Interviewer: How does a nanobody grip a helical surface that mixes aromatic rings with charged side chains? That is the problem posed by this site on a profilin-1A-like protein from Sycon ciliatum.

The target sequence is MSWQQYVDYLLGTKCVTKAAILGLSNGQVWATTPGFAVSAIEVGVLRNAYQNPEDLYSNGLIVAGMHFVFLRRSGESALYGRKGANSGGVCICKTLTALIVGYYENGIQPGSCNAVVEKLGDYLREQHY

The starting nanobody is QVQLQESGGGLVQAGGSLRLSCAASERTSGTYDMGWFRQGPGKEREFAAAIGLFEGRTYYADSVKGRFTISRDNDKNTVYLQMNSLKPDDTAVYYCAAADPLAKSNVYRASDYDYWGQGTQVTVSS

Designer: It has to cover the rings while giving the charges partners or water. All structures and binding effects here are computed, not measured. Numbering is sequential along each chain, with no antibody scheme.

At the start, binder residues T31, L53, F54, P101 and L102 surround target Y9. The binder's D100 and K104 form salt bridges with target K119 and E126, respectively. Each trial mutates the best design so far, the template.

Interviewer: What do D100Y, P101E and L102K do in the binder's CDR3?

Designer: The variant ranks far lower, with no reliable binding pose. D100 loses the charge that pairs with target K119. P101 and L102 trade nonpolar surface against target Y9 for charges, which are probably costly to bury.

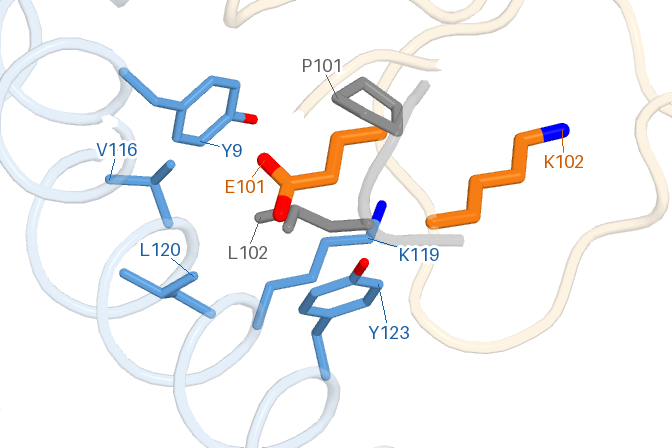
L102K and P101E laid onto the template pose near target Y9, K119 and Y123, with old side chains gray, new ones orange and target residues blue. Dashes in these pictures mark polar contacts in a single prediction; the text goes by what most predictions agree on, which may be fewer bonds.

Interviewer: And T31K in CDR1, with P101F and A103G in CDR3?

Designer: Predicted affinity decreases sharply. T31 and P101 both lie against target Y9, while A103 only grazes K119. Larger side chains may crowd the ring and glycine may loosen the loop, but the variant has no dependable pose to check.

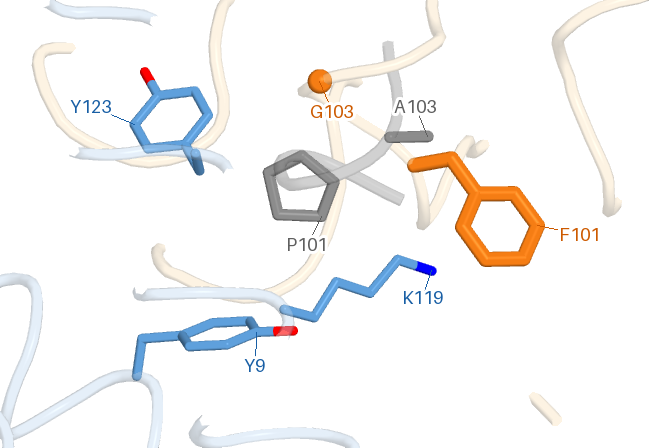
P101F and A103G laid onto the template pose beside target Y9, K119 and Y123.

Interviewer: What about T31N, P101L and L102P?

Designer: They rank far lower. All three positions touch target Y9 in the template. Shifting proline along by one residue could reshape CDR3 and disturb position 102, which also reaches target K119, L120 and Y123.

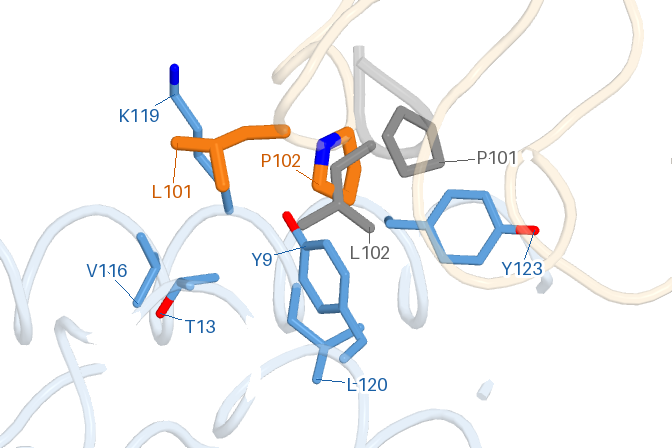
L102P and P101L near target Y9, K119, L120 and Y123.

Interviewer: How does L53G in CDR2 fare?

Designer: Predicted affinity decreases greatly, and the docking becomes uncertain. Glycine removes the side chain resting on target Y9 and frees the backbone. Either change could matter.

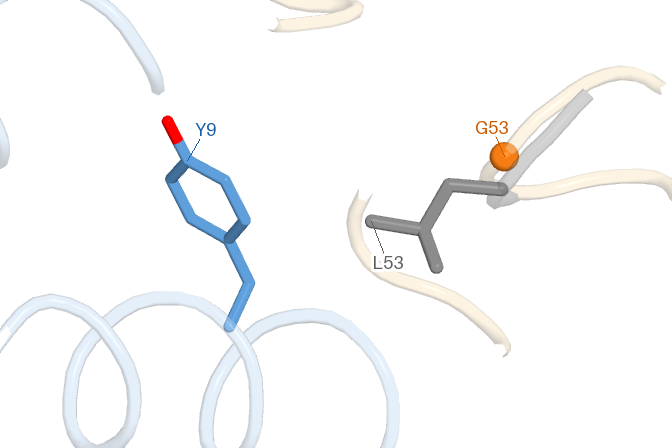
L53G beside target Y9.

Interviewer: What happens with L53V, F54L and D100E?

Designer: This set ranks far lower. F54 spans target Q5, Y6, Y9 and Y123, and leucine lacks its broad aromatic face. Valine shortens the reach toward Y9, while glutamate lengthens the partner of K119. The familiar chemistry may come in unsuitable shapes.

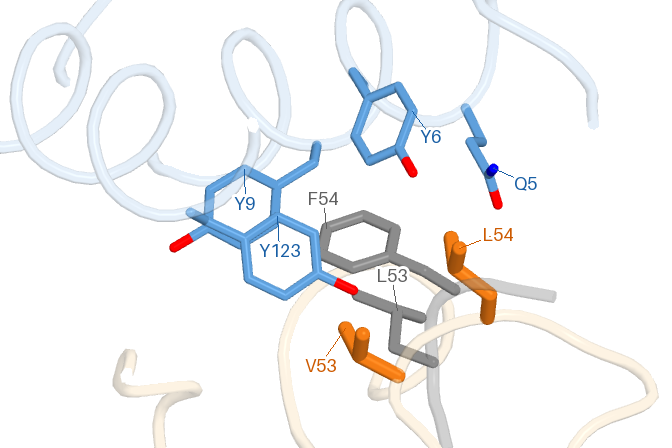
F54L and L53V laid onto the template pose near target Q5, Y6, Y9 and Y123.

Interviewer: And T31N, D100E and L102M?

Designer: Predicted affinity decreases steeply, with no settled pose. The acid facing target K119 remains, as does a nonpolar residue facing L120, but both are longer and more flexible. Their effects cannot be separated from that of N31 beside target Y9.

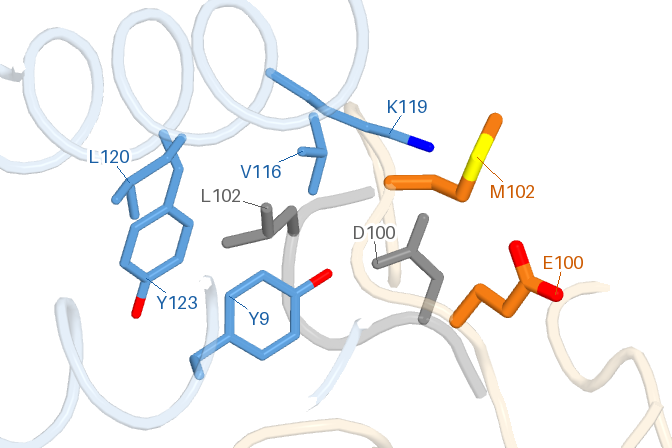
L102M and D100E laid onto the template pose near target Y9, K119, L120 and Y123.

Interviewer: What does M34V do?

Designer: It ranks far lower. M34, in CDR1, has no lasting contact with the target, so contacts do not explain this. It may affect how the loop is supported.

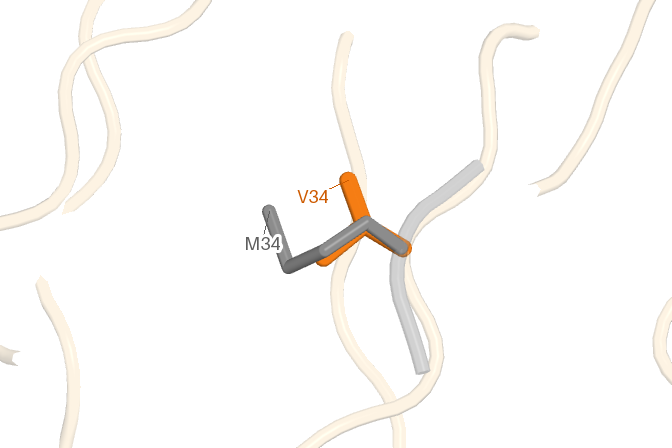
M34V laid onto the template pose, with no target residue close enough to draw.

Interviewer: How about T31N, M34V and Y108R?

Designer: Predicted affinity increases, and this becomes the template. Where T31 simply touches target Y9, N31 also hydrogen-bonds to its backbone and contacts G12. Binder D100 gains a hydrogen bond to Y9, and binder E55 meets target M1.

Positions 34 and 108, the latter in CDR3, have no steady target contact before or after. The new bonds plausibly help, but the credit belongs to the combination, especially as M34V alone ranks far lower.

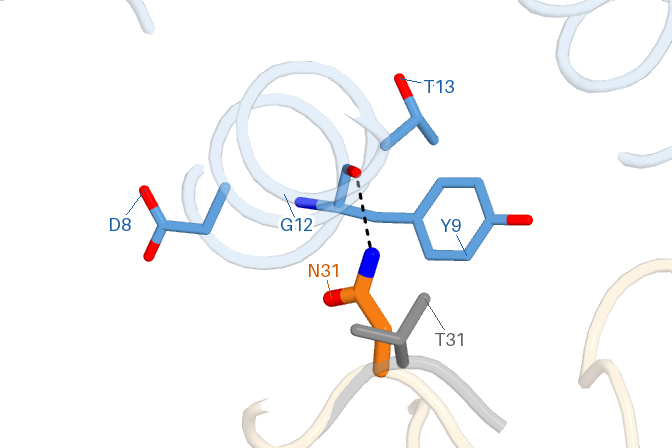
T31N near target D8, Y9, G12 and T13.

Interviewer: What comes of L53H, E55S and L102V?

Designer: They rank far below the new template, without a credible pose. Histidine puts a polar ring against target Y9, serine may fall short of M1, and valine offers less reach toward L120 and Y123. Any of these could contribute.

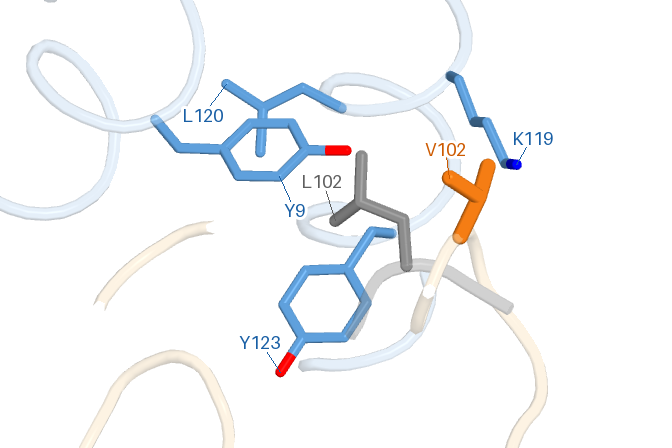
L102V laid onto the template pose near target Y9, K119, L120 and Y123.

Interviewer: And N31S, D100L and L102Y?

Designer: Predicted affinity decreases by a wide margin. Leucine can make neither of D100's polar links, to target Y9 and K119. Serine may not reach the Y9 backbone, and tyrosine may be too bulky for the space L102 fills.

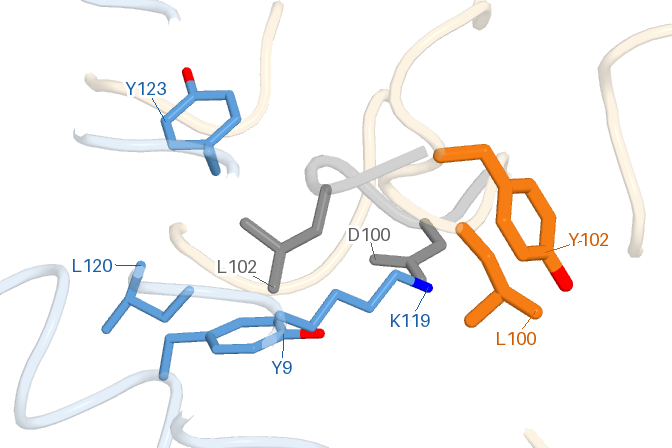
L102Y and D100L laid onto the template pose near target Y9, K119, L120 and Y123.

Interviewer: What about L102E alone?

Designer: It ranks far lower, and no convincing complex emerges. Target K119 might seem a partner for glutamate, but L102 also lies against Y9, L120 and Y123. A carboxylate there would probably give up its water for little return.

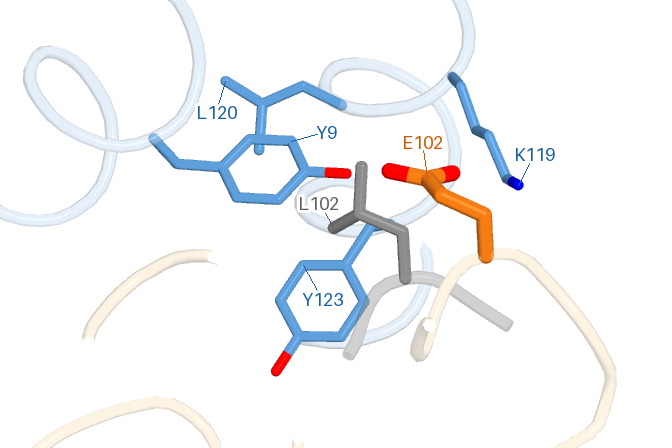
L102E laid onto the template pose near target Y9, K119, L120 and Y123.

Interviewer: What does G52T do in CDR2?

Designer: It ranks higher and is carried forward. Neither residue holds a steady contact with the target, so the gain has no direct explanation at the interface. Threonine restricts the backbone more than glycine and might steady the loop carrying L53 and F54.

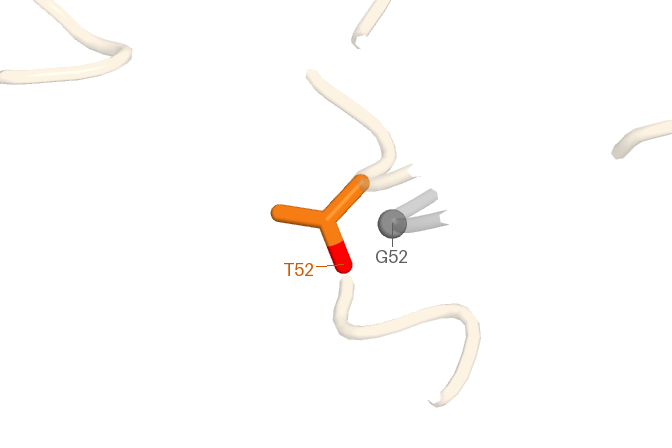
G52T, with no target residue close enough to draw.

Interviewer: How do L53F, F54L and E55V fare?

Designer: Predicted affinity decreases heavily. Swapping leucine and phenylalanine moves the ring away from the position that touches target Q5, Y6, Y9 and Y123. In this template E55 hydrogen-bonds to Q5 through both backbone and side chain, and valine cannot supply the latter bond.

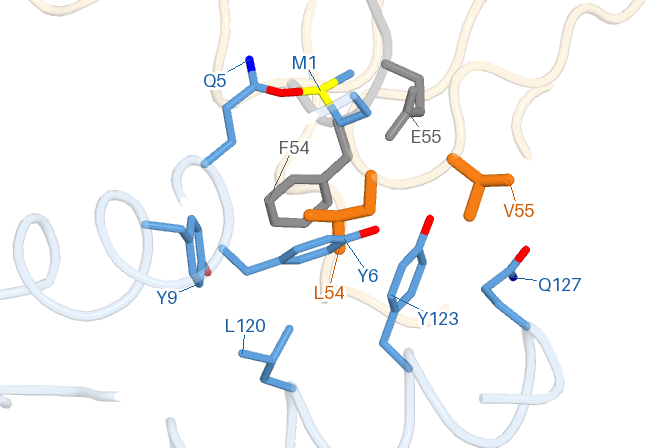
F54L and E55V near target M1, Q5, Y6, Y9 and Y123.

Interviewer: And L53R?

Designer: This variant ranks far lower. It replaces a compact nonpolar contact on target Y9 with a long, charged side chain. Arginine can lie against aromatic rings, but no trustworthy pose appears in this template, so the cause is unclear.

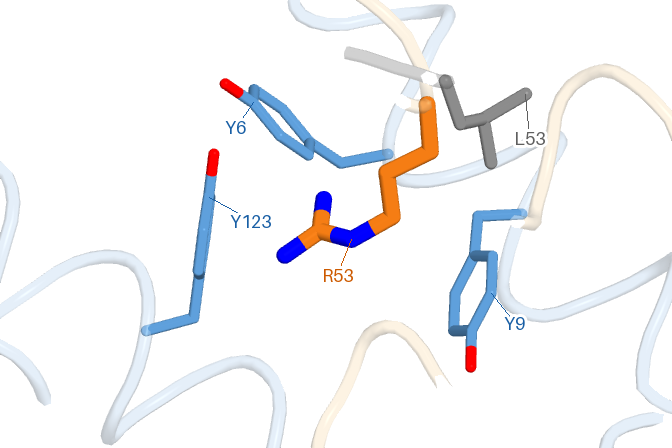
L53R laid onto the template pose near target Y6, Y9 and Y123.

Interviewer: What about L53N, F54L and L102N?

Designer: There is a large decrease in predicted affinity. Three contacts with target Y9 change together, as two leucines become polar amides and the phenylalanine ring disappears. That probably leaves the target's tyrosines poorly covered.

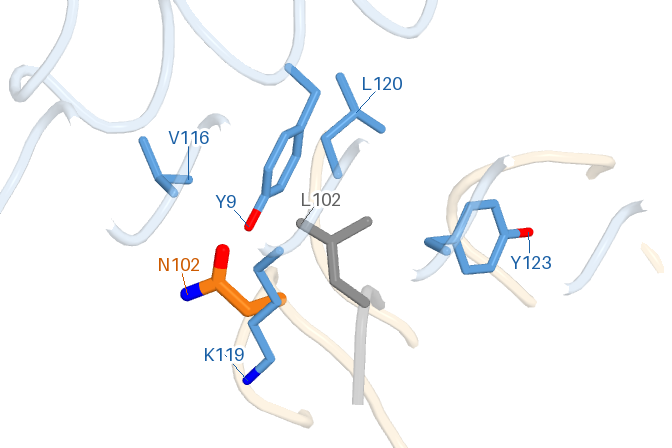
L102N laid onto the template pose near target Y9, K119, L120 and Y123.

Interviewer: What happens with T28S and G30I in CDR1, together with L53R?

Designer: The combination ranks higher and becomes the template. R53 lies against target Y9 as leucine does, while binder D100 loses its hydrogen bond to Y9. Positions 28 and 30 make no steady target contact in either form, so contacts do not account for the gain.

Since L53R alone ranks far lower on the same template, one or both CDR1 mutations evidently change its effect, perhaps by altering loop shape.

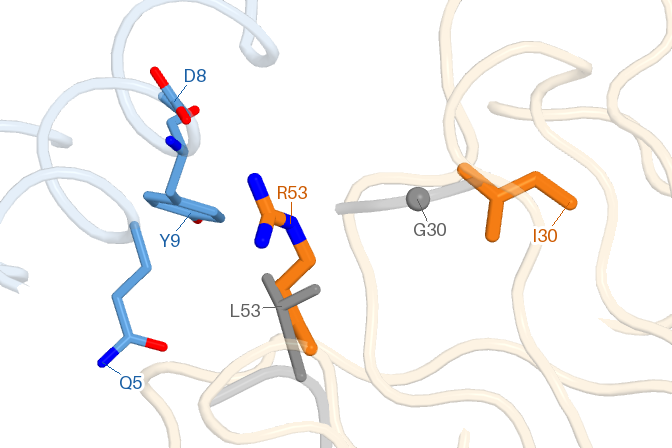
L53R and G30I near target Q5, D8 and Y9.

Interviewer: And F54L, P101D and L102E?

Designer: They rank far lower, leaving the binding mode unresolved. Two acids replace nonpolar contacts with target Y9, right beside the binder's own D100, and the F54 ring is gone. Charge burial and repulsion within CDR3 are both plausible costs.

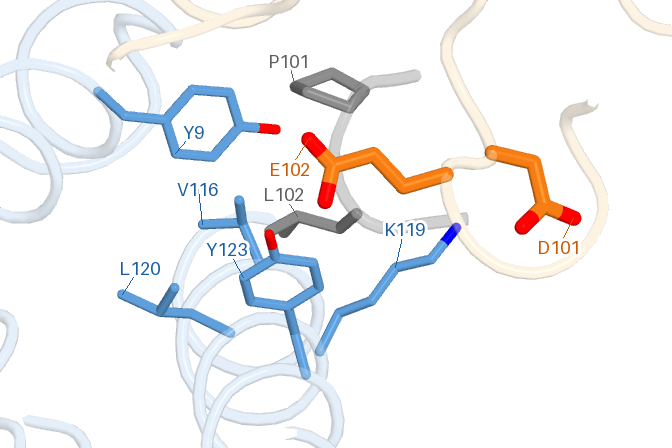
L102E and P101D laid onto the template pose near target Y9, K119, L120 and Y123.

Interviewer: What does L102M do by itself?

Designer: Predicted affinity decreases sharply, and the pose is no longer reliable. Methionine is nonpolar too, but unbranched and more flexible. This suggests that the space among target Y9, K119, L120 and Y123 selects for leucine's shape as well as its hydrophobicity.

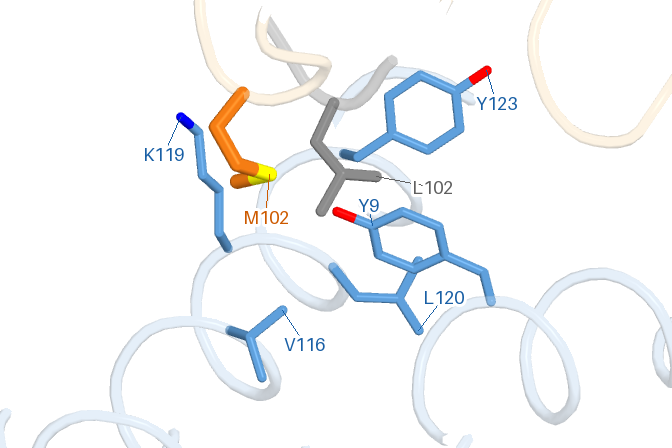
L102M laid onto the template pose near target Y9, K119, L120 and Y123.

Interviewer: Which design is best overall?

Designer: The one carrying T28S, G30I, T31N, M34V, G52T, L53R and Y108R. It ranks far higher than the start, and its interface is predicted with confidence.

Its sequence is QVQLQESGGGLVQAGGSLRLSCAASERSSINYDVGWFRQGPGKEREFAAAITRFEGRTYYADSVKGRFTISRDNDKNTVYLQMNSLKPDDTAVYYCAAADPLAKSNVRRASDYDYWGQGTQVTVSS

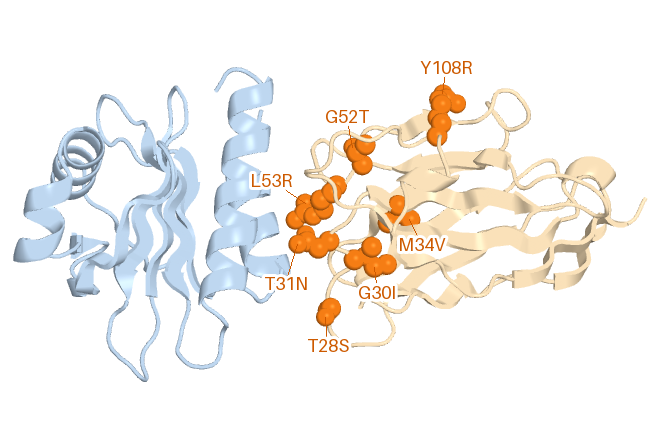
The whole final complex, with the target pale blue, the binder pale orange and side chains that differ from the start as orange spheres.

Interviewer: So what does this target want from a binder?

Designer: The predictions favor enclosing target Y9 with binder positions 31, 53, 54, 101 and 102. They favor a small amide at 31 to bond with the target backbone, an aromatic ring at 54, proline at 101 and leucine at 102. Position 53 takes leucine, or arginine when accompanied by the CDR1 mutations.

Around that core, binder E55 hydrogen-bonds to target Q5, D100 pairs with K119, and K104 pairs with E126. Support for individual choices varies, since 31, 54, 55, 100 and 101 change only in groups and 104 is untested. Positions away from the target matter too, with threonine favored over glycine at 52.

The predictions argue against glycine at 53, against charge or even methionine at 102, and against assuming that a mutation behaves the same alone as in company.